# Mutating an antibody Fv against PTS subunit IIA

The target is the PTS system lactose/cellobiose-specific transporter subunit IIA.

Target sequence: MTKKILDVEMIAMTLIGYAGETKSLAYQAMSVAKEGKFDEAEELMKQATEEMLKAHELQTDLIVREAGGEKLDVGLIMVHSQDHLMTAILFKELAKEFIDIYKRLAQK

Starting Fv, with heavy chain (HC) and light chain (LC) each numbered sequentially: VH: EVQLVQSGAEVKKPGSSVKVSCKASGYDNYIYEEHWVRQAPGQGLEWIGEILAYLGTTKYNQKFKDRATLTVDKSTSTAYMELSSLRSEDTAVYYCARETPLGGGLYIVVWGQGTLVTVSS VL: DIQMTQSPSSVSASVGDRVTITCKASQSIFNNLAWYQQKPGKSPKLLIYKGSILQSGVPSRFSDSGSGTDFTLTISSLQPEDFATYFCQQKRKHPYTFGGGTKVEIK

Predicted complex (target, then binder):
């Protein structure tokens, strides 16, 4: 009971952490792209993708455990972690679009 | 409350290898980044590398890429750093540090007590 | 590699003094800076991450300012337990390099 419940809560907290790192890196990528530093922006977006993959692997672990018959005690923190994950995915994709816009503006 | 307990001091000859262990005590889970940092006597801190314990993926400071190996044994909650082809300039205190990023910029950071590795002939 | 230049290398100060430590990165690290305190014979302790976010249990007399390349750690009123060596570390890009340290000593 205690180890299993705490493990799920720690996964949720860590999802929030990696989602936050993803957003931070994507924001930094847009910031440098605004200044015309597109090579740096691409490197930062690559790093954001690496952080998102860490979050993805943790989420996949939960799905596999549930599919294997484990009854996960989903609390409010796990629900909130999904909000952070989904908003981080969206933010990263929007950052990619804004960087493309900055590239086009720099060509004019 | 998690504590990281490292293996004891070691005296090594040039050209040999050392393997330092870092064992979690108290509560533990496998969702963390294990970092290794060294500090030469009277000097600053140098980052060696990291291992994402859950996935086993590693990143190294290029300076150590060909000599350092980071591993984790999940069954014993123990991380290892092996450094090969030792030189006298590798004499340092070696630290493990466990990091988990949380939302809002908070970090869980726990450091081991350090392991003195002395390389001398 | 991102070089971190920390100054001064040492500071002599009295209890109650305001102490300022600076850290300069060789390229922008945005807000990806951590500050550590290390006492003799002990491992480092994280004080501040993300260039301004004070960690749990760290006294409010510790603060950070800056972004980009120039950062400042301030101890507003030095206490006896604050005599230690302080390091900055950038966490933007591998390898995560440290500054050379600032030793805060009793005057």

Every structure and every effect on binding described here is computed, not measured.

## Step 1: HC Asn29→Glu

When HC Asn29→Glu is introduced into the starting design, our baseline, predicted binding holds steady. This CDR-H1 asparagine only grazes target Asp7 and Met10, and glutamate finds no lasting partner, so little seems to be at stake. The baseline is unchanged.

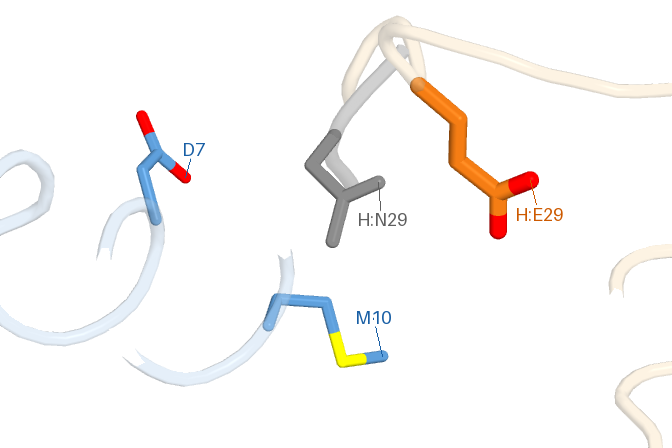
HC Asn29→Glu, with the old side chain in gray, the new one in orange, and target Asp7 and Met10 in blue. Here and below, any dashes link polar atoms that lie close in one sampled model; only those that persist from model to model count as bonds in the text.

## Step 2: HC Pro101→Leu, HC Tyr107→Arg and LC Lys50→Arg

With these three mutations, the complex is predicted to form less readily. In the baseline's CDR-H3, HC Pro101 rests against target Gly17 and Tyr18, and HC Tyr107 brushes target Glu21. That glutamate also forms a salt bridge with LC Lys50 in CDR-L2. The variant cannot be placed reliably on the target, and no single mutation can be blamed. All three are dropped.

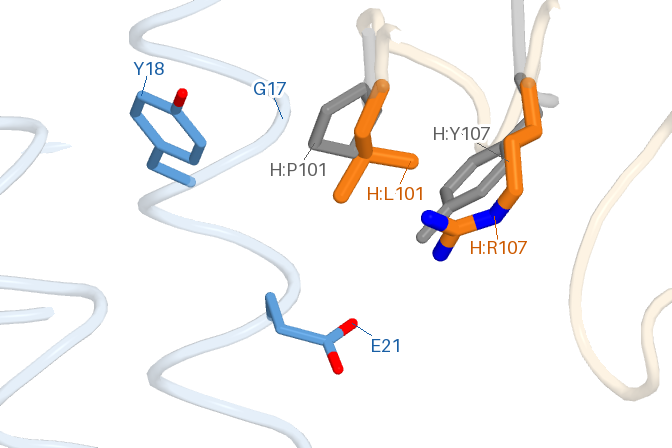
HC Pro101→Leu and HC Tyr107→Arg, with target Gly17, Tyr18 and Glu21.

## Step 3: LC Phe30→Thr

With LC Phe30→Thr, the Fv is expected to bind far more loosely. The CDR-L1 phenylalanine lies against target Gln28, Val32 and Leu44, while the threonine variant has no dependable pose. A small polar side chain probably cannot cover this largely nonpolar patch as the ring does. Phenylalanine stays.

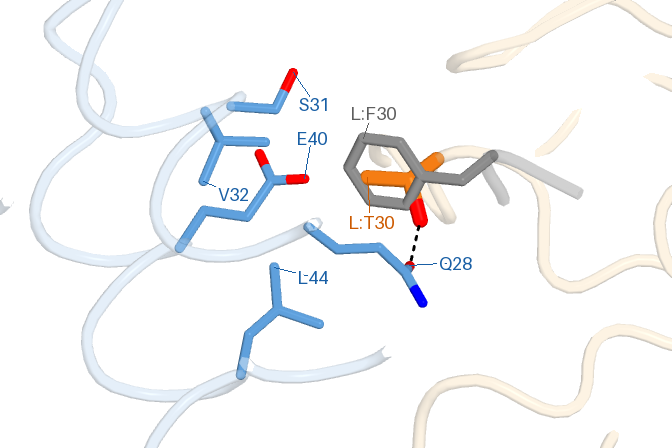
LC Phe30→Thr, with target Gln28, Ser31, Val32, Glu40 and Leu44.

## Step 4: HC Asp28→Leu

Carrying HC Asp28→Leu, the Fv is predicted to be a stronger binder than the baseline. Neither residue at this CDR-H1 position touches the target consistently. Elsewhere, HC Tyr27 gains packing against target Met10, and HC Tyr54 loses its hydrogen bond to target Asp61. These shifts do not clearly explain the gain, though shedding a negative charge may suit an acidic target. This variant becomes the baseline.

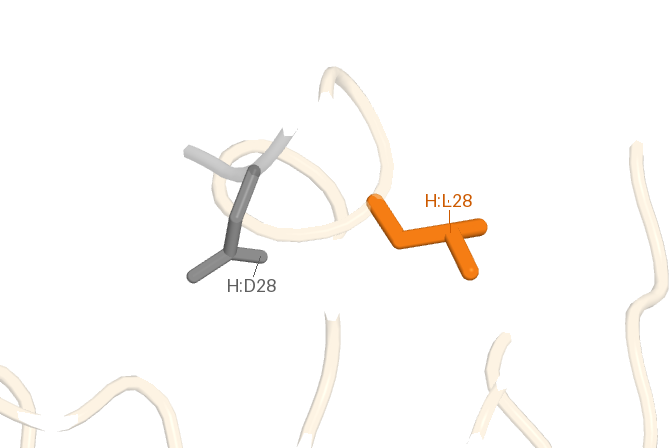
HC Asp28→Leu, with the old binder overlaid on the new pose and no target residue near enough to draw.

## Step 5: HC Glu33→Tyr, HC Thr100→Tyr and HC Gly103→Ser

The computed binding outlook for this trio is strongly negative. In the baseline, HC Glu33 of CDR-H1 pairs with target Lys54, although it sits near the like-charged target Glu51. In CDR-H3, HC Thr100 skims target Thr14 and Tyr18, and HC Gly103 hydrogen-bonds to target Met13, backbone to backbone. All three replacements add bulk, so crowding is plausible, but there is no trustworthy pose to check. None is kept.

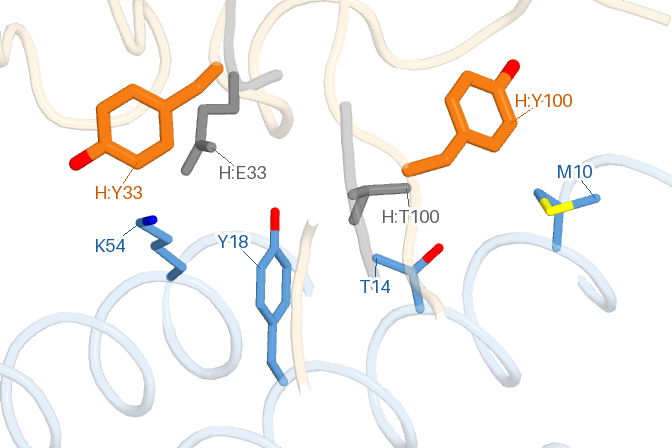
HC Glu33→Tyr and HC Thr100→Tyr overlaid on the baseline pose, with target Met10, Thr14, Tyr18 and Lys54.

## Step 6: HC Gly104→Ser

When HC Gly104→Ser enters the baseline, predicted binding declines sharply. The glycine has no stable target contact and the variant's placement is uncertain, so contacts offer no explanation. Glycine allows backbone angles that other residues disfavor, and CDR-H3 may need that freedom. Glycine stays.

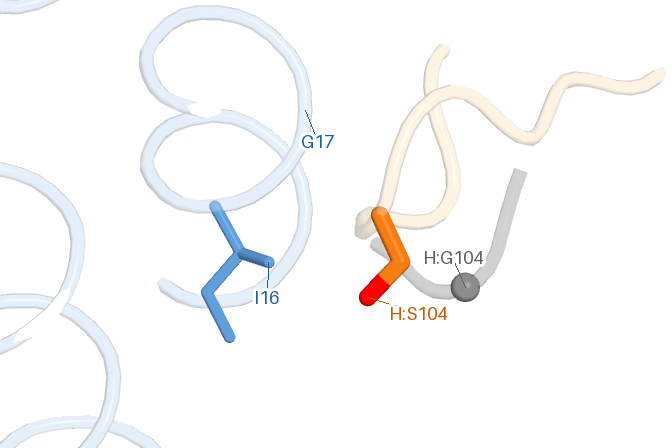
HC Gly104→Ser, with target Ile16 and Gly17.

## Step 7: HC Thr100→Tyr, HC Gly105→Asp and LC Lys93→Arg

After these mutations, the modelled complex forms far less readily. Beforehand, HC Thr100 lightly touches target Thr14 and Tyr18, HC Gly105 has no regular partner, and LC Lys93 in CDR-L3 makes a salt bridge with target Glu43. The variant's contacts cannot be assigned with confidence. HC Thr100→Tyr also features in step 5, which makes it a suspect without isolating it. The baseline stands.

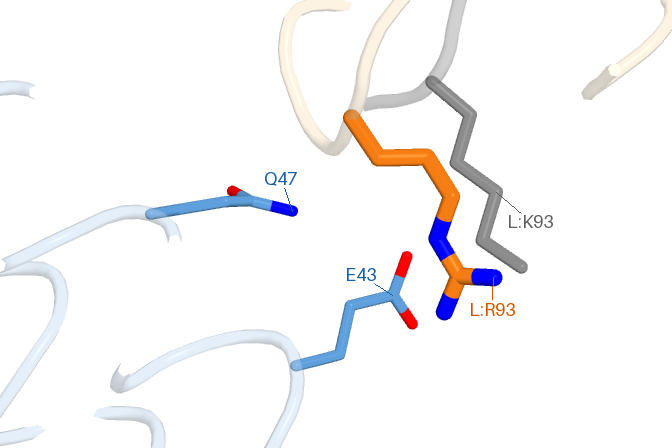
LC Lys93→Arg overlaid on the baseline pose, with target Glu43 and Gln47.

## Step 8: HC Pro101→Met

With HC Pro101→Met, the Fv is predicted to hold the target far more loosely. Proline nestles against target Gly17, Tyr18 and Glu21, whereas methionine yields no convincing pose. The compact ring may suit the shallow surface over a helical glycine while also bracing CDR-H3. Proline is retained.

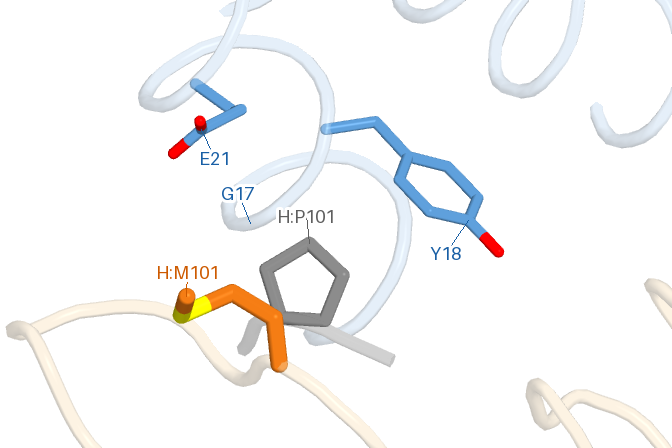
HC Pro101→Met, with target Gly17, Tyr18 and Glu21.

## Step 9: HC Gly103→Trp, LC Arg92→Asn and LC Lys93→Arg

Carrying this set, the Fv is expected to be a much weaker binder. HC Trp103 preserves glycine's backbone hydrogen bond to target Met13 and adds packing against target Met13, Ile16 and His80. LC Asn92 swaps arginine's faint contact with target Glu43 and Gln47 for a hydrogen bond to target Gln28.

However, LC Arg93 only grazes the target where lysine had a salt bridge to target Glu43, and HC Tyr27 loses its packing with target Met10. These losses, or strain in CDR-H3, may outweigh the new contacts. The set is discarded.

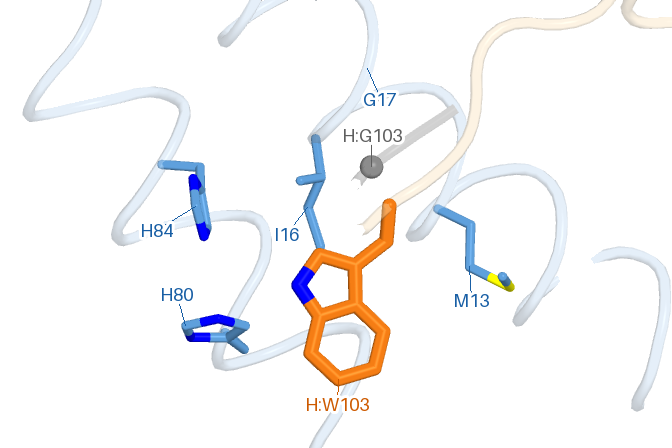
HC Gly103→Trp, with target Met13, Ile16, Gly17, His80 and His84.

## Step 10: HC Glu33→Tyr

For HC Glu33→Tyr alone, the predicted binding outlook is strongly negative. Glutamate bridges to target Lys54, and the tyrosine variant settles into no reliable arrangement. This mutation could by itself account for step 5, although this step cannot distinguish lost charge from added bulk. Glutamate stays.

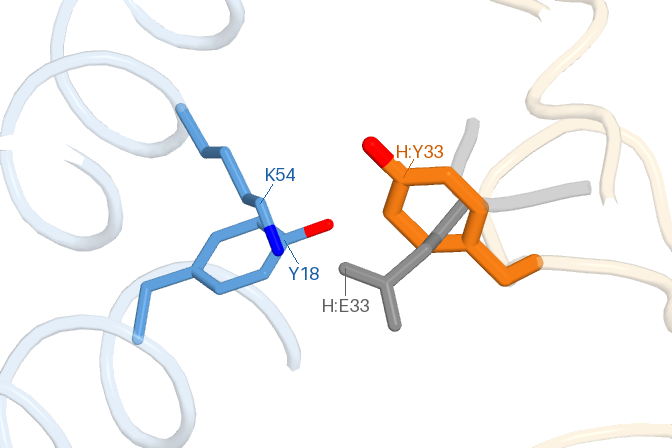
HC Glu33→Tyr, with target Tyr18 and Lys54.

## Step 11: HC Pro101→Thr

When HC Pro101→Thr is introduced, computed binding falls steeply. Proline's fit against target Gly17, Tyr18 and Glu21 gives way to an uncertain pose. Small, polar threonine and long, nonpolar methionine both fare badly, as does the combination containing leucine, which suggests that proline's ring and backbone restraint are what matter. The baseline is unchanged.

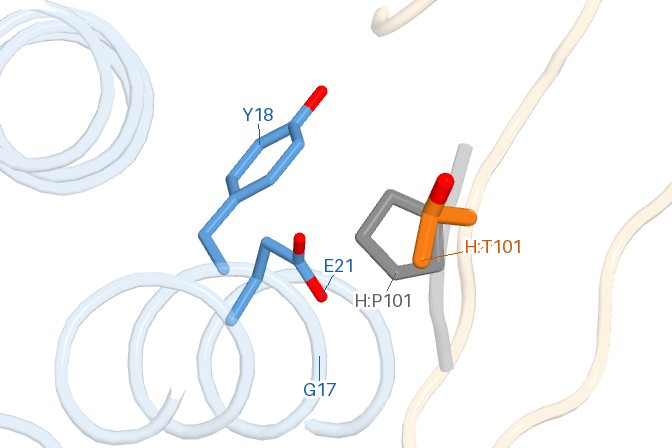
HC Pro101→Thr, with target Gly17, Tyr18 and Glu21.

## Step 12: HC Leu55→Ala, HC Leu102→Ser and LC Phe30→Val

Upon these mutations, the complex is expected to form less readily. In CDR-H2, HC Ala55 still meets target Glu57. HC Ser102 trades leucine's packing against target Met13 and Thr14 for hydrogen bonds to target Glu21. LC Val30 merely brushes target Gln28, where phenylalanine covered target Val32 and Leu44.

The Fv also shifts: HC Tyr30 reaches target Arg65 and HC Lys74 pairs with target Asp61, while LC Lys93 loses its salt bridge to target Glu43. Reduced nonpolar packing is a plausible cause of the decline, and none of the three is kept.

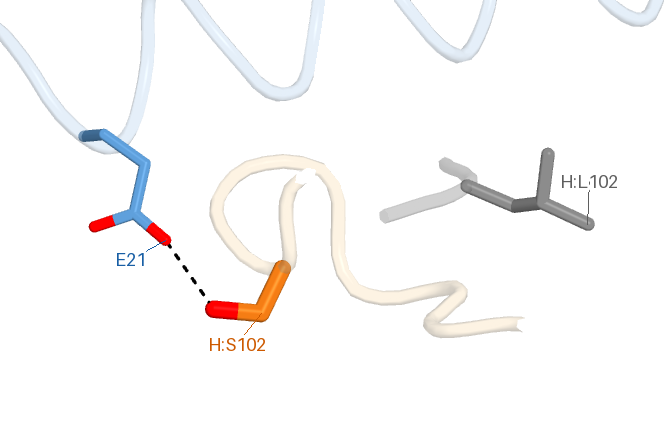
HC Leu102→Ser, with target Glu21 and the old binder overlaid on the new pose.

## Step 13: HC Ala53→Pro

With HC Ala53→Pro, the modelled Fv binds more tightly. Neither residue makes a persistent target contact, so the effect is probably indirect, perhaps through a stiffer CDR-H2. HC Tyr27 moves from target Met10 to Asp7, HC Leu28 now lies against target Asp7 and Ile11, and HC Glu33 is no longer close to the negative charge of target Glu51. The proline joins the baseline.

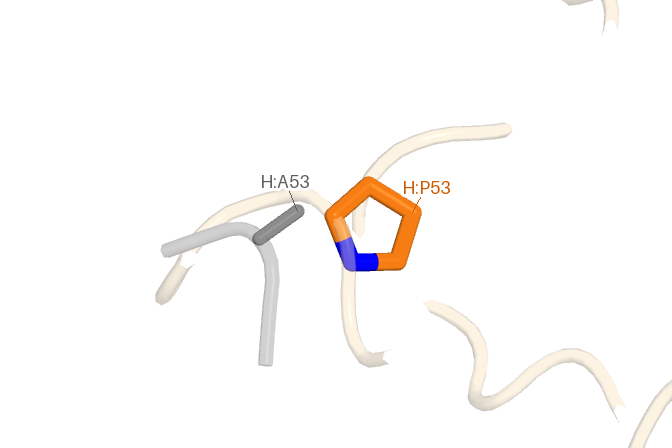
HC Ala53→Pro, with no target residue near enough to draw.

## Step 14: HC Tyr32→Phe, HC Leu106→Met and LC Asn32→Tyr

Carrying these three, the Fv is predicted to be a stronger binder. HC Phe32 in CDR-H1 keeps tyrosine's contact with target Met10. HC Met106 in CDR-H3 retains leucine's packing with target Gly17 and Tyr18 and its backbone hydrogen bond to target Glu21, and also reaches target Thr14.

In CDR-L1, where asparagine only skimmed target Gln28, LC Tyr32 lies against target Ser24 and Leu25 and hydrogen-bonds to that serine's side chain and backbone. HC Leu28 also picks up target Met10, and LC Arg92 gains a backbone hydrogen bond to target Gln47. The credit cannot be divided here, and all three enter the baseline.

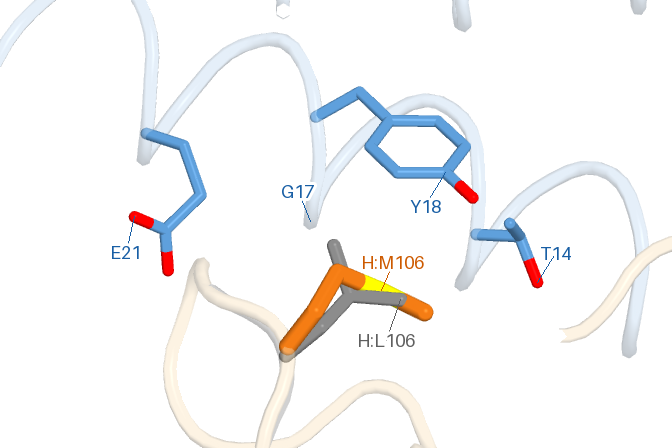
HC Leu106→Met, with target Thr14, Gly17, Tyr18 and Glu21.

## Step 15: HC Glu33→Asp

The computed binding outlook for HC Glu33→Asp is neutral. The shorter acid preserves the salt bridge to target Lys54, and HC Phe32 gains contact with target Thr14. Either acid appears to fit, and the baseline keeps glutamate.

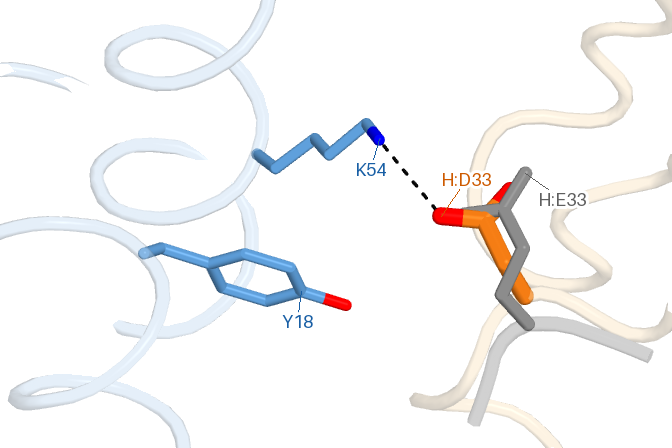
HC Glu33→Asp, with target Tyr18 and Lys54.

## Step 16: HC Leu28→Thr, HC Glu33→Pro and LC Gly51→Ala

When these mutations are introduced, predicted binding stays about the same. HC Thr28 gives up leucine's contacts with target Asp7, Met10 and Ile11. HC Pro33 lacks the salt bridge to target Lys54 and just grazes target Tyr18, while HC Leu55 also loses its packing against that lysine. LC position 51, in CDR-L2, has no steady partner either way.

The contacts do not explain why these losses are tolerated. The salt bridge seems dispensable, at least in this combination, which points to bulk as tyrosine's problem in step 10. The baseline stands.

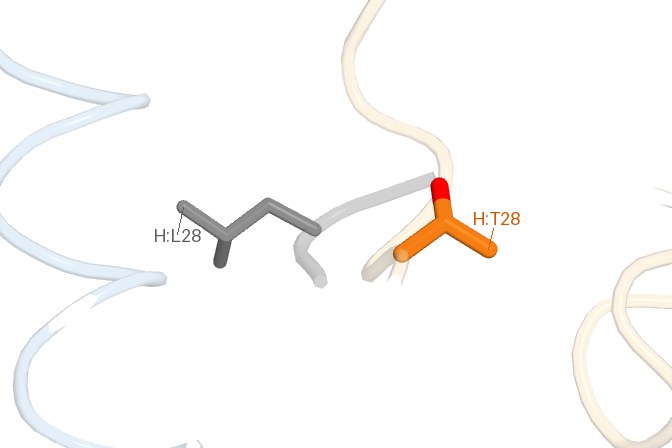
HC Leu28→Thr, with the old binder overlaid on the new pose and no target residue near enough to draw.

## Step 17: LC Tyr32→Asp

Upon LC Tyr32→Asp, the modelled complex forms less readily. Aspartate hydrogen-bonds to target Gln28 but forfeits tyrosine's hold on target Ser24 and Leu25. LC Phe30 also leaves target Leu44, and LC Arg92 loses its hydrogen bonds to target Gln47. The tyrosine appears to support its neighbors as well as its own contacts, and it is retained.

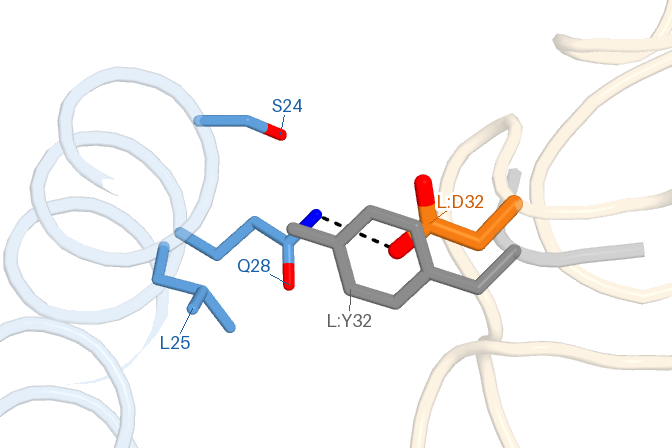
LC Tyr32→Asp, with target Ser24, Leu25 and Gln28.

## The resulting Fv

The best design is the one from step 14, carrying HC Asp28→Leu, HC Tyr32→Phe, HC Ala53→Pro, HC Leu106→Met and LC Asn32→Tyr. It is predicted to bind far better than the starting Fv, with a confidently modelled interface.

Final sequence: VH: EVQLVQSGAEVKKPGSSVKVSCKASGYLNYIFEEHWVRQAPGQGLEWIGEILPYLGTTKYNQKFKDRATLTVDKSTSTAYMELSSLRSEDTAVYYCARETPLGGGMYIVVWGQGTLVTVSS VL: DIQMTQSPSSVSASVGDRVTITCKASQSIFNYLAWYQQKPGKSPKLLIYKGSILQSGVPSRFSDSGSGTDFTLTISSLQPEDFATYFCQQKRKHPYTFGGGTKVEIK

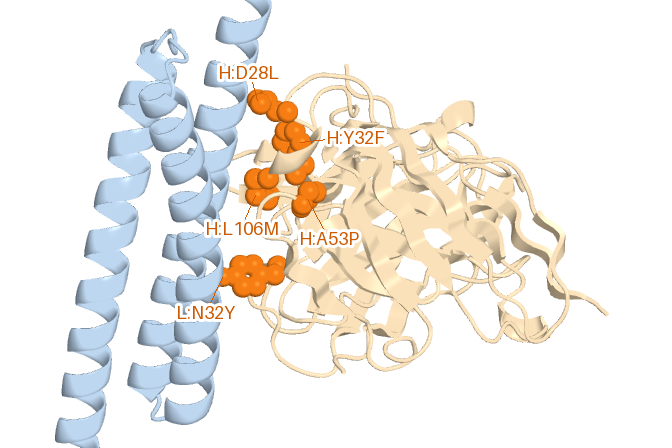
The whole final complex, with the target in pale blue, the binder in pale orange, and side chains that differ from the start as orange spheres.

## What this target wants from a binder

On this helical surface, the predictions favor two aromatic residues in CDR-L1: LC Phe30 over target Gln28, Val32 and Leu44, and LC Tyr32 against target Ser24 and Leu25. In CDR-H3 they favor HC Pro101, which ends up against target Met10, Met13 and Thr14, and HC Gly104. Both probably help shape their loop, as HC Pro53 may in CDR-H2.

Leucine is preferred to aspartate at HC 28, though threonine is tolerated in combination. HC 33 accepts either acid opposite target Lys54, or proline in combination. The best model also packs HC Phe32 and HC Met106 against the target, and pairs HC Lys59 with target Glu50 and LC Arg92 and Lys93 with target Glu43, although none of these is tested alone.

The predictions argue against shrinking the CDR-L1 aromatics, replacing HC Pro101 or HC Gly104, and putting a bulky ring at HC 33. Mutations at HC Thr100, Gly103 and Gly105 also call for caution, though the evidence there comes only from combinations.